Target, a DUF2911 domain-containing protein from a Cytophagales bacterium: MHRTFTATLLLCLITLSAFAQEPLKPKQSPLDMRTYKFEDGTYMKVIYSRPHKRGREVFGELVPYDKIWRTGANQATELTITGPVWFGEQALAAGTYTVFSIPQKDQWTLILNGDLGQWGAFNYAQDQDVLRVTVPVVNTPESWEPFTIDFEQFENHVDMVLIWDRTKVAVSISQQEQ

Starting minibinder: DELLEVIKRILARFGVKNTDKLTLNDLFDDDDLDADTVIEVIVNIAQRQGKKVTRSSITDEEKEELERVVEEYKKKQ

The predicted pose of the binder on its target:
Amino acid sequence: MHRTFTATLLLCLITLSAFAQEPLKPKQSPLDMRTYKFEDGTYMKVIYSRPHKRGREVFGELVPYDKIWRTGANQATELTITGPVWFGEQALAAGTYTVFSIPQKDQWTLILNGDLGQWGAFNYAQDQDVLRVTVPVVNTPESWEPFTIDFEQFENHVDMVLIWDRTKVAVSISQQEQ
Amino acid sequence: DELLEVIKRILARFGVKNTDKLTLNDLFDDDDLDADTVIEVIVNIAQRQGKKVTRSSITDEEKEELERVVEEYKKKQ
């Protein structure tokens, strides 16, 4: 009994050591979530990590042009839509999609991809793309320190807007008529 | 870079493909780098390639090596 107690304690100490990790600390690119709900109840949610500029040159440097990008930091950005929509001018079914992008100086290609739970774009597989849309770059008069995704409401659609540094792109999203 | 070299070695041990052009910028942005996050990334990448690995597949020796090289990398930044 005494030796059995000792062995059990030692095993518990070993397992506690196996779980010992560096202390938790705040992320430099914190997780963010933005939502939008259409009048018909269709709900959208984008979840992403927000990198900060911190004196760096962003597009063309930190985020190279012409290369697949996770559209954020850390885990790749994910968009959930609970009903069918027009994403740009293309039909998109309800679902959760990874949002990749290919930045260029004057335009971005926004990509919705069926492979979820990705870190960065390392395992990006083009054959899992659901759709691609090309959107023009608009330069902003101010520099945006954090990468920002938000929804801007208009009379008959909503834009999903992506802004970082002096670069802004947007894709229109609208309900499909039932 | 020693950190990237350790990461590629562990990925290779898991049988992960297409690591020869990998850069640290592909894996991490900013200062969110620590050994726990590196392990999470390695496991995620391997699992996405169909490998049956988990955090427990990282050996104690590999974890200690990752902790060391991450600290050295941070000091150079």

All structures and changes in binding described here were predicted, not measured.

## Mutant 1: L27I, F28W

Introduced into the starting design, L27I and F28W produced no net change in predicted binding. Binder Leu27 had made a backbone hydrogen bond to target Trp119, which isoleucine only grazed. Neither aromatic at binder position 28 did more than brush target Arg70. The baseline was kept.

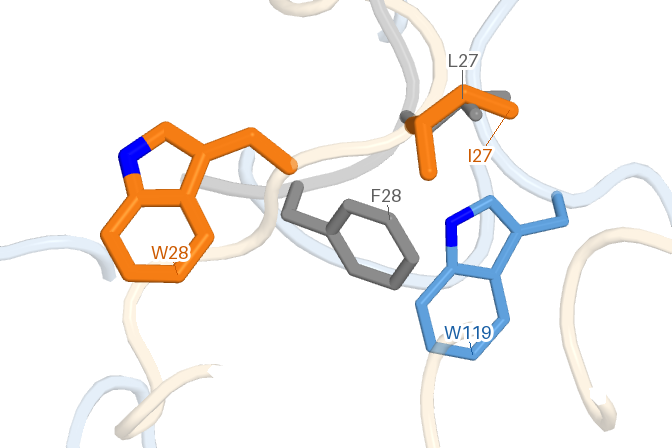
L27I and F28W near target Trp119, with old side chains gray, new ones orange and target residues blue. The close-ups each come from a single predicted structure, whose polar contacts are dashed; only those that persist from model to model count as bonds in the text.

## Mutant 2: L33S, K74F

L33S with K74F: no change in modelled binding, so neither was retained. Binder position 33 lacked a steady target contact either way. Phe74 removed a like-charge pairing with target Lys25, but binder Asp32 lost contacts with target Lys27 and Gln28, possibly cancelling any benefit.

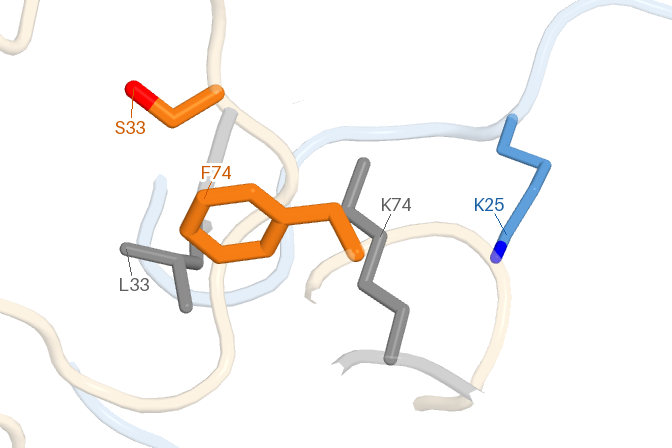
K74F and L33S, with target Lys25.

## Mutant 3: N25P, E40N

N25P and E40N probably left the binder holding the target just as tightly in the model, and the baseline stood. Proline gave up binder Asn25's hydrogen bond to the target Leu62 backbone, and Asn40 lost the glutamate's faint contact with target Gln75 and Trp119. Neither interaction seemed essential here.

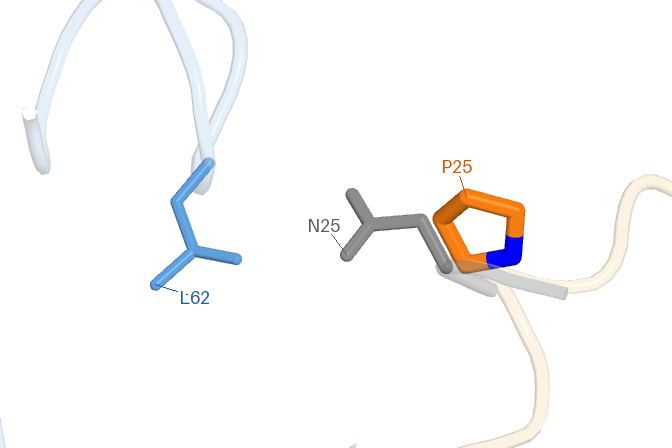
N25P beside target Leu62.

## Mutant 4: D26N, E40Q

D26N with E40Q was a loss for predicted binding and was dropped. Binder Asp26 had made a backbone hydrogen bond to target Arg70. Both substitutions turned an acid into an amide, but the mutant could not be placed reliably, leaving the cause unclear.

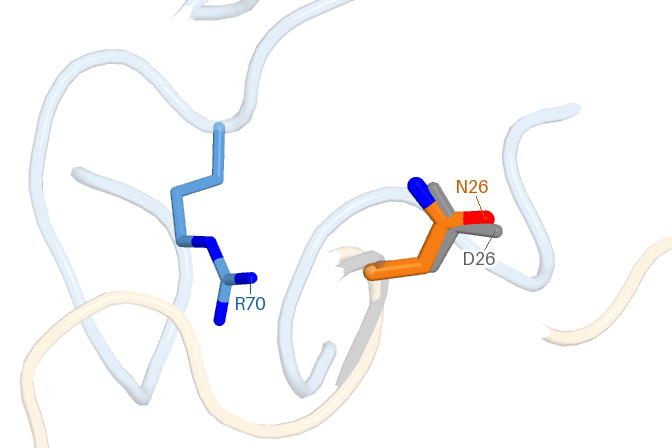
D26N beside target Arg70.

## Mutant 5: T19F, R48T

Taken together, T19F and R48T appeared binding-neutral in the prediction and were not kept. Binder position 19 stayed at the fringe of target Phe122. Binder Arg48 had formed a salt bridge with target Asp115 and packed against Asn123; threonine instead hydrogen-bonded to the target Gly117 backbone. The salt bridge was apparently replaceable.

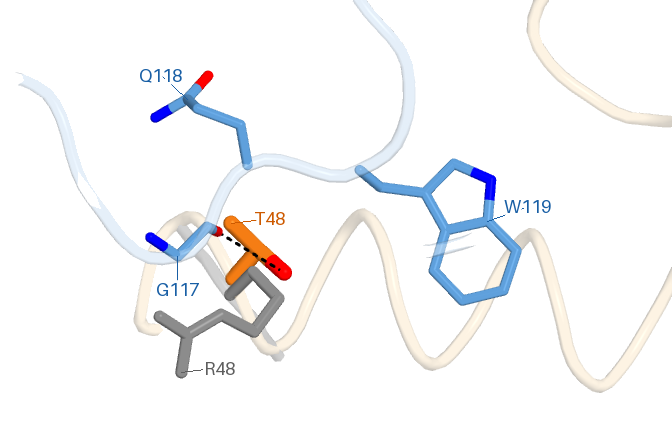
R48T with target Gly117, Gln118 and Trp119, the old binder superimposed on the new pose.

## Mutant 6: N25R, D32T, I45K

Introduced into the baseline, N25R, D32T and I45K produced a large loss in predicted binding and were discarded. No dependable pose emerged. Binder Asp32 had hydrogen-bonded to target Asn74 and the backbone of Gln28 and Ser29, while binder Ile45 had packed against target Phe122. Disturbing that polar network or putting charge against the ring could have been costly, though N25R could not be excluded.

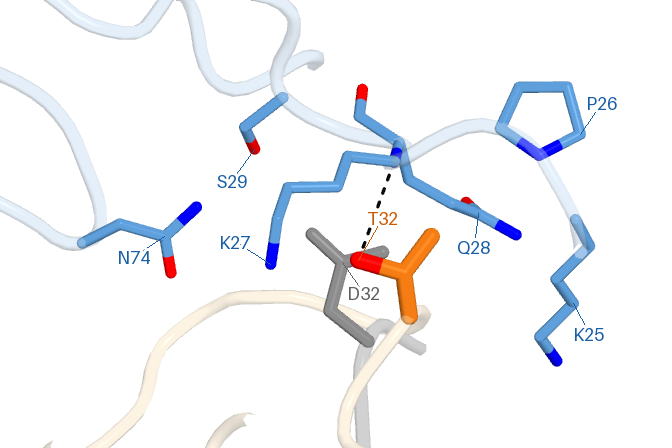
D32T with target Lys25 through Ser29 and Asn74.

## Mutant 7: I45M

I45M: no change in computed binding, and isoleucine stayed. Methionine still packed against target Phe122, although the backbone hydrogen bond to target Asn123 disappeared and contacts shifted elsewhere. Another sizeable hydrophobic side chain seemed sufficient.

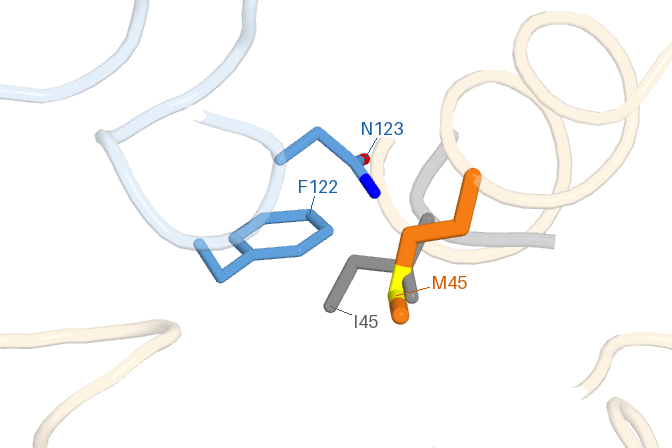
I45M beside target Phe122 and Asn123.

## Mutant 8: L27D, R48H

L27D and R48H probably left the binder gripping the target more tightly, as modelled, and became the baseline. Binder His48 traded the salt bridge with target Asp115 for hydrogen bonds to the Leu116 and Gly117 backbone, packing against Gly117, Gln118 and Asn123. The compact polar ring may have suited this loop. Binder Asp27 exchanged a backbone bond to target Trp119 for packing on Phe122, and binder Glu40 engaged target Gln75 and Trp119. Neither substitution could be credited alone.

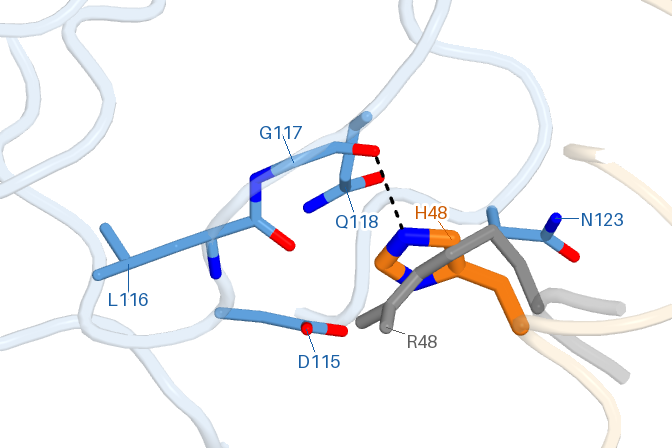
R48H with target Asp115 through Gln118 and Asn123.

## Mutant 9: L22E, D32L, I45A

L22E, D32L and I45A together were a large loss for predicted binding and went no further. The model found no convincing pose. Two hydrophobic binder contacts with target Phe122 had been made charged or small, and leucine could not supply Asp32's side-chain hydrogen bonds. As in mutant 6, positions 32 and 45 changed together, so their effects were inseparable.

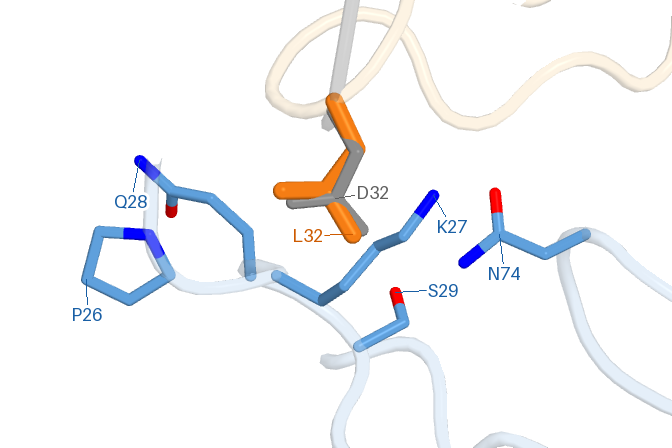
D32L with target Pro26 through Ser29 and Asn74.

## Mutant 10: E40K, N44G

Taken together, E40K and N44G appeared to disfavor binding in the model and were set aside. Binder Lys40 lost the glutamate's contacts with target Gln75 and Trp119. Gly44 lost the asparagine's packing on target Trp119 and its hydrogen bonds to the Gly117 and Trp119 backbone. Glycine may also have loosened the binder's second helix.

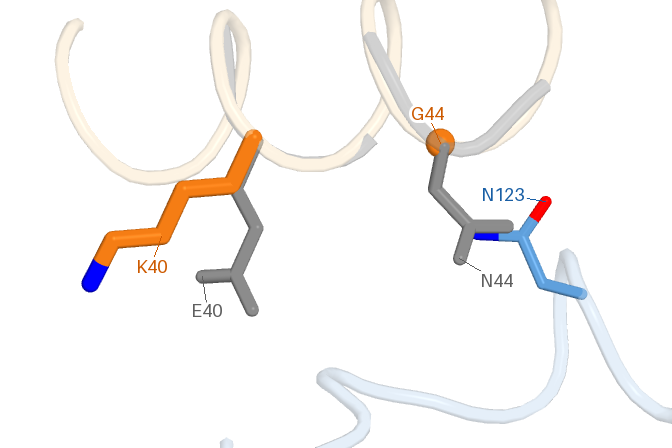
N44G and E40K with target Asn123, the old binder superimposed on the new pose.

## Mutant 11: D26N

Introduced alone into the baseline, D26N produced no net change in predicted binding and was not adopted. Binder Asn26 kept the backbone hydrogen bond to target Arg70 but lost a salt bridge with target Lys67. This tolerance suggested that mutant 4 had suffered from E40Q, the combination or its different background.

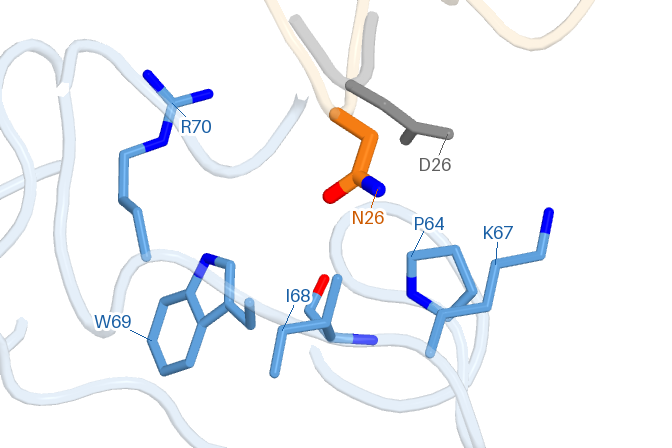
D26N with target Pro64 and Lys67 through Arg70.

## Mutant 12: V41G, E67K

V41G with E67K: a better binder by prediction, and the new baseline. Binder position 67, previously without a steady contact, formed a salt bridge with target Glu22, and two like-charge pairings disappeared. Gly41 gave up valine's packing on target Trp119, while binder Asp27 gained hydrogen bonds with target Trp119 and Ala121. Better charge matching, extra room around the tryptophan, or both could have helped.

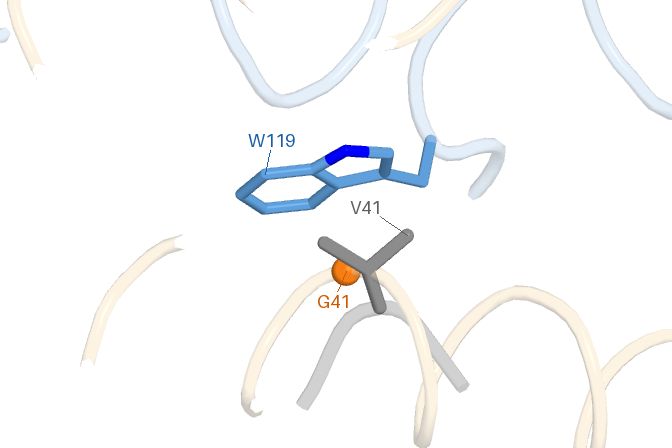
V41G beside target Trp119.

## Mutant 13: E40R

E40R probably left the binder holding the target less tightly in the model, so glutamate stayed. Both side chains packed against target Trp119, but a salt bridge with target Lys27 became a like-charge pairing. Repulsion was the likely cause, consistent with the loss in the E40K mutant.

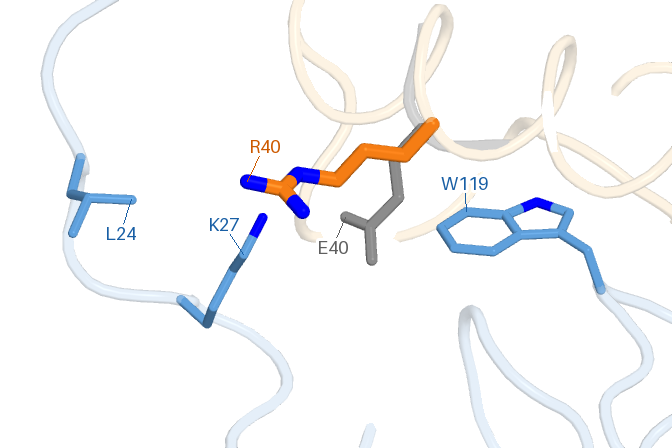
E40R with target Leu24, Lys27 and Trp119.

## Mutant 14: T19A, D27F, D30Q

T19A, D27F and D30Q were jointly a gain for predicted binding and were carried forward. Binder Phe27 kept only the backbone hydrogen bond to target Trp119, losing the aspartate's contacts with Arg70, Ala121 and Phe122. Binder Gln30 lost a salt bridge with target Arg56, and Ala19 remained peripheral. The contacts did not explain the gain, though removing charge near the target's aromatics may have eased burial.

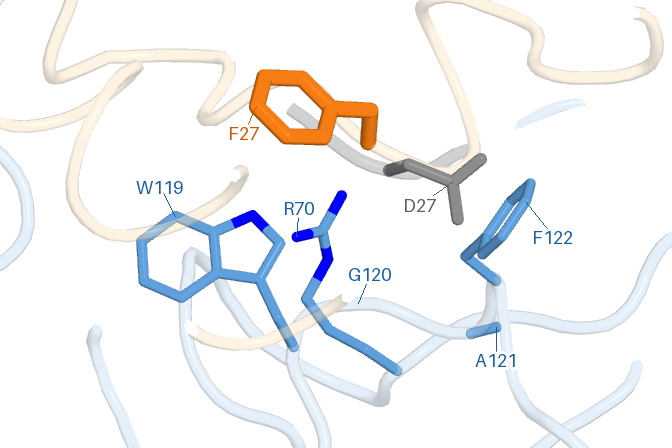
D27F with target Arg70 and Trp119 through Phe122.

## Mutant 15: D26E, Q49M

Taken together, D26E and Q49M appeared to disfavor modelled binding and were dropped. Binder Glu26 made a backbone hydrogen bond to target Arg70, but Met49 replaced glutamine's hydrogen bond to target Asn123 with packing. Binder Asn44 also lost both bonds to the target backbone, suggesting a less well anchored helix.

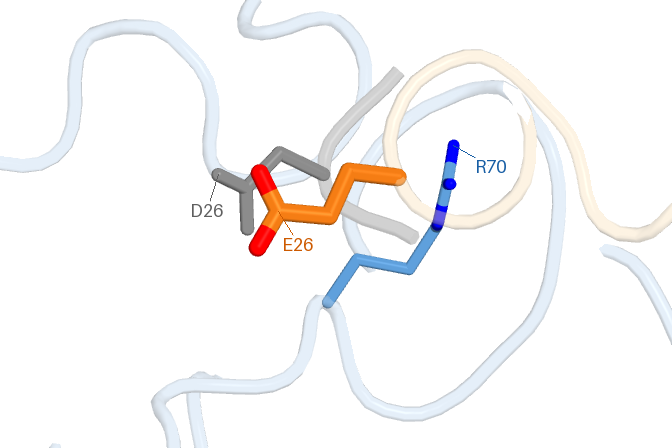
D26E beside target Arg70.

## Mutant 16: N18S, F28I, T37Q

Introduced into the baseline, N18S, F28I and T37Q produced a loss in predicted binding and were not kept. Binder position 18 remained marginal, and Ile28 gained a backbone hydrogen bond to target Arg70. Binder Gln37 preserved threonine's hydrogen bond to target Lys27 but not its packing on Trp119, one possible source of the loss.

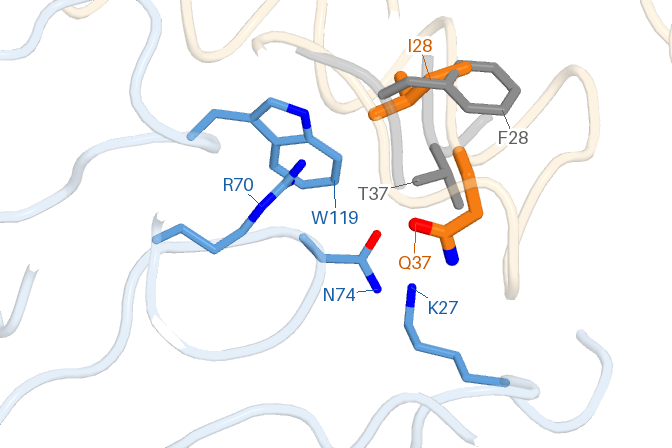
T37Q and F28I with target Lys27, Arg70, Asn74 and Trp119.

## Mutant 17: D26N

D26N on this baseline: a better predicted binder, which was adopted. Binder Asp26 had only skimmed target Arg70, Gly120 and Ala121. Asparagine packed against target Ala121 and Phe122 and formed backbone-to-backbone hydrogen bonds with both. Unlike in mutant 11, there was no salt bridge with target Lys67 to give up, which may explain the different outcome.

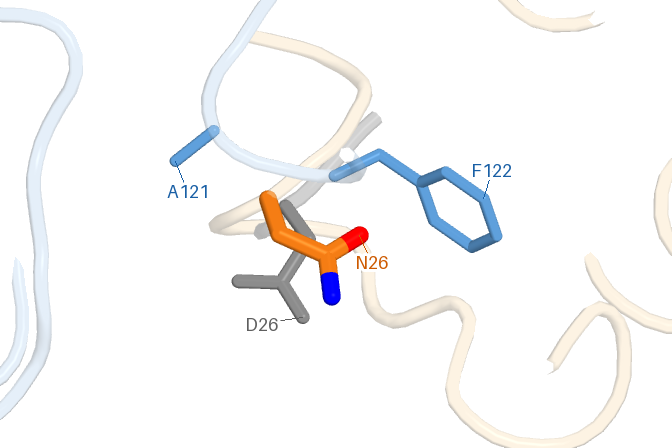
D26N beside target Ala121 and Phe122.

## Overall design

Mutant 17 was the best design, predicted to bind far better than the start and with a confidently modelled interface. It carried T19A, D26N, L27F, D30Q, V41G, R48H and E67K.

Final sequence: DELLEVIKRILARFGVKNADKLTLNNFFDQDDLDADTVIEGIVNIAQHQGKKVTRSSITDEEKEELKRVVEEYKKKQ

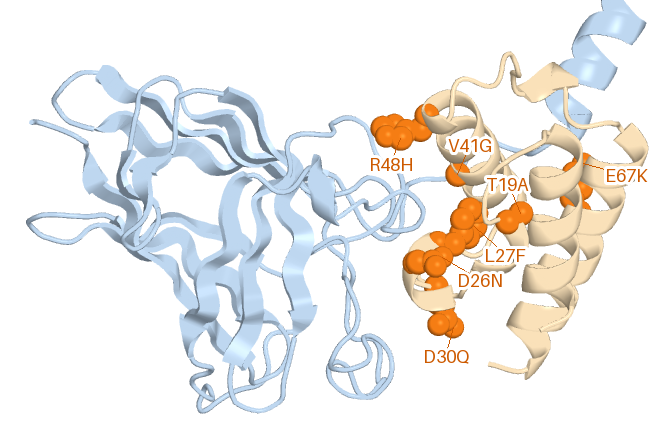
The final complex, with the target pale blue, the binder pale orange and side chains that differ from the start as orange spheres.

## What the target wants

The predictions favored enclosing target Trp119 and Phe122, with hydrophobic side chains at binder positions 16, 22, 27 and 45, and Thr37 against the tryptophan. Around them, binder Asn26, Asn44, His48 and Gln49 hydrogen-bonded to the target loop from Asp115 to Asn123. The preference for a neutral amide at 26 depended on its surroundings.

Acids were favored where they had clear partners: binder Asp31 with target Arg54 and Arg56, Asp32 with Gln28, Ser29 and Asn74, and Glu40 with Lys27. Binder Gly41 and Lys67 helped as a pair, although the latter's salt bridge did not persist in the final model.

The clearest thing to avoid was positive charge at binder position 40. Replacing Asp32, shrinking or charging the residues against target Phe122, and removing the hydrogen bonds of Asn44 or Gln49 also looked unfavorable, but those predictions rested on mutants with several substitutions.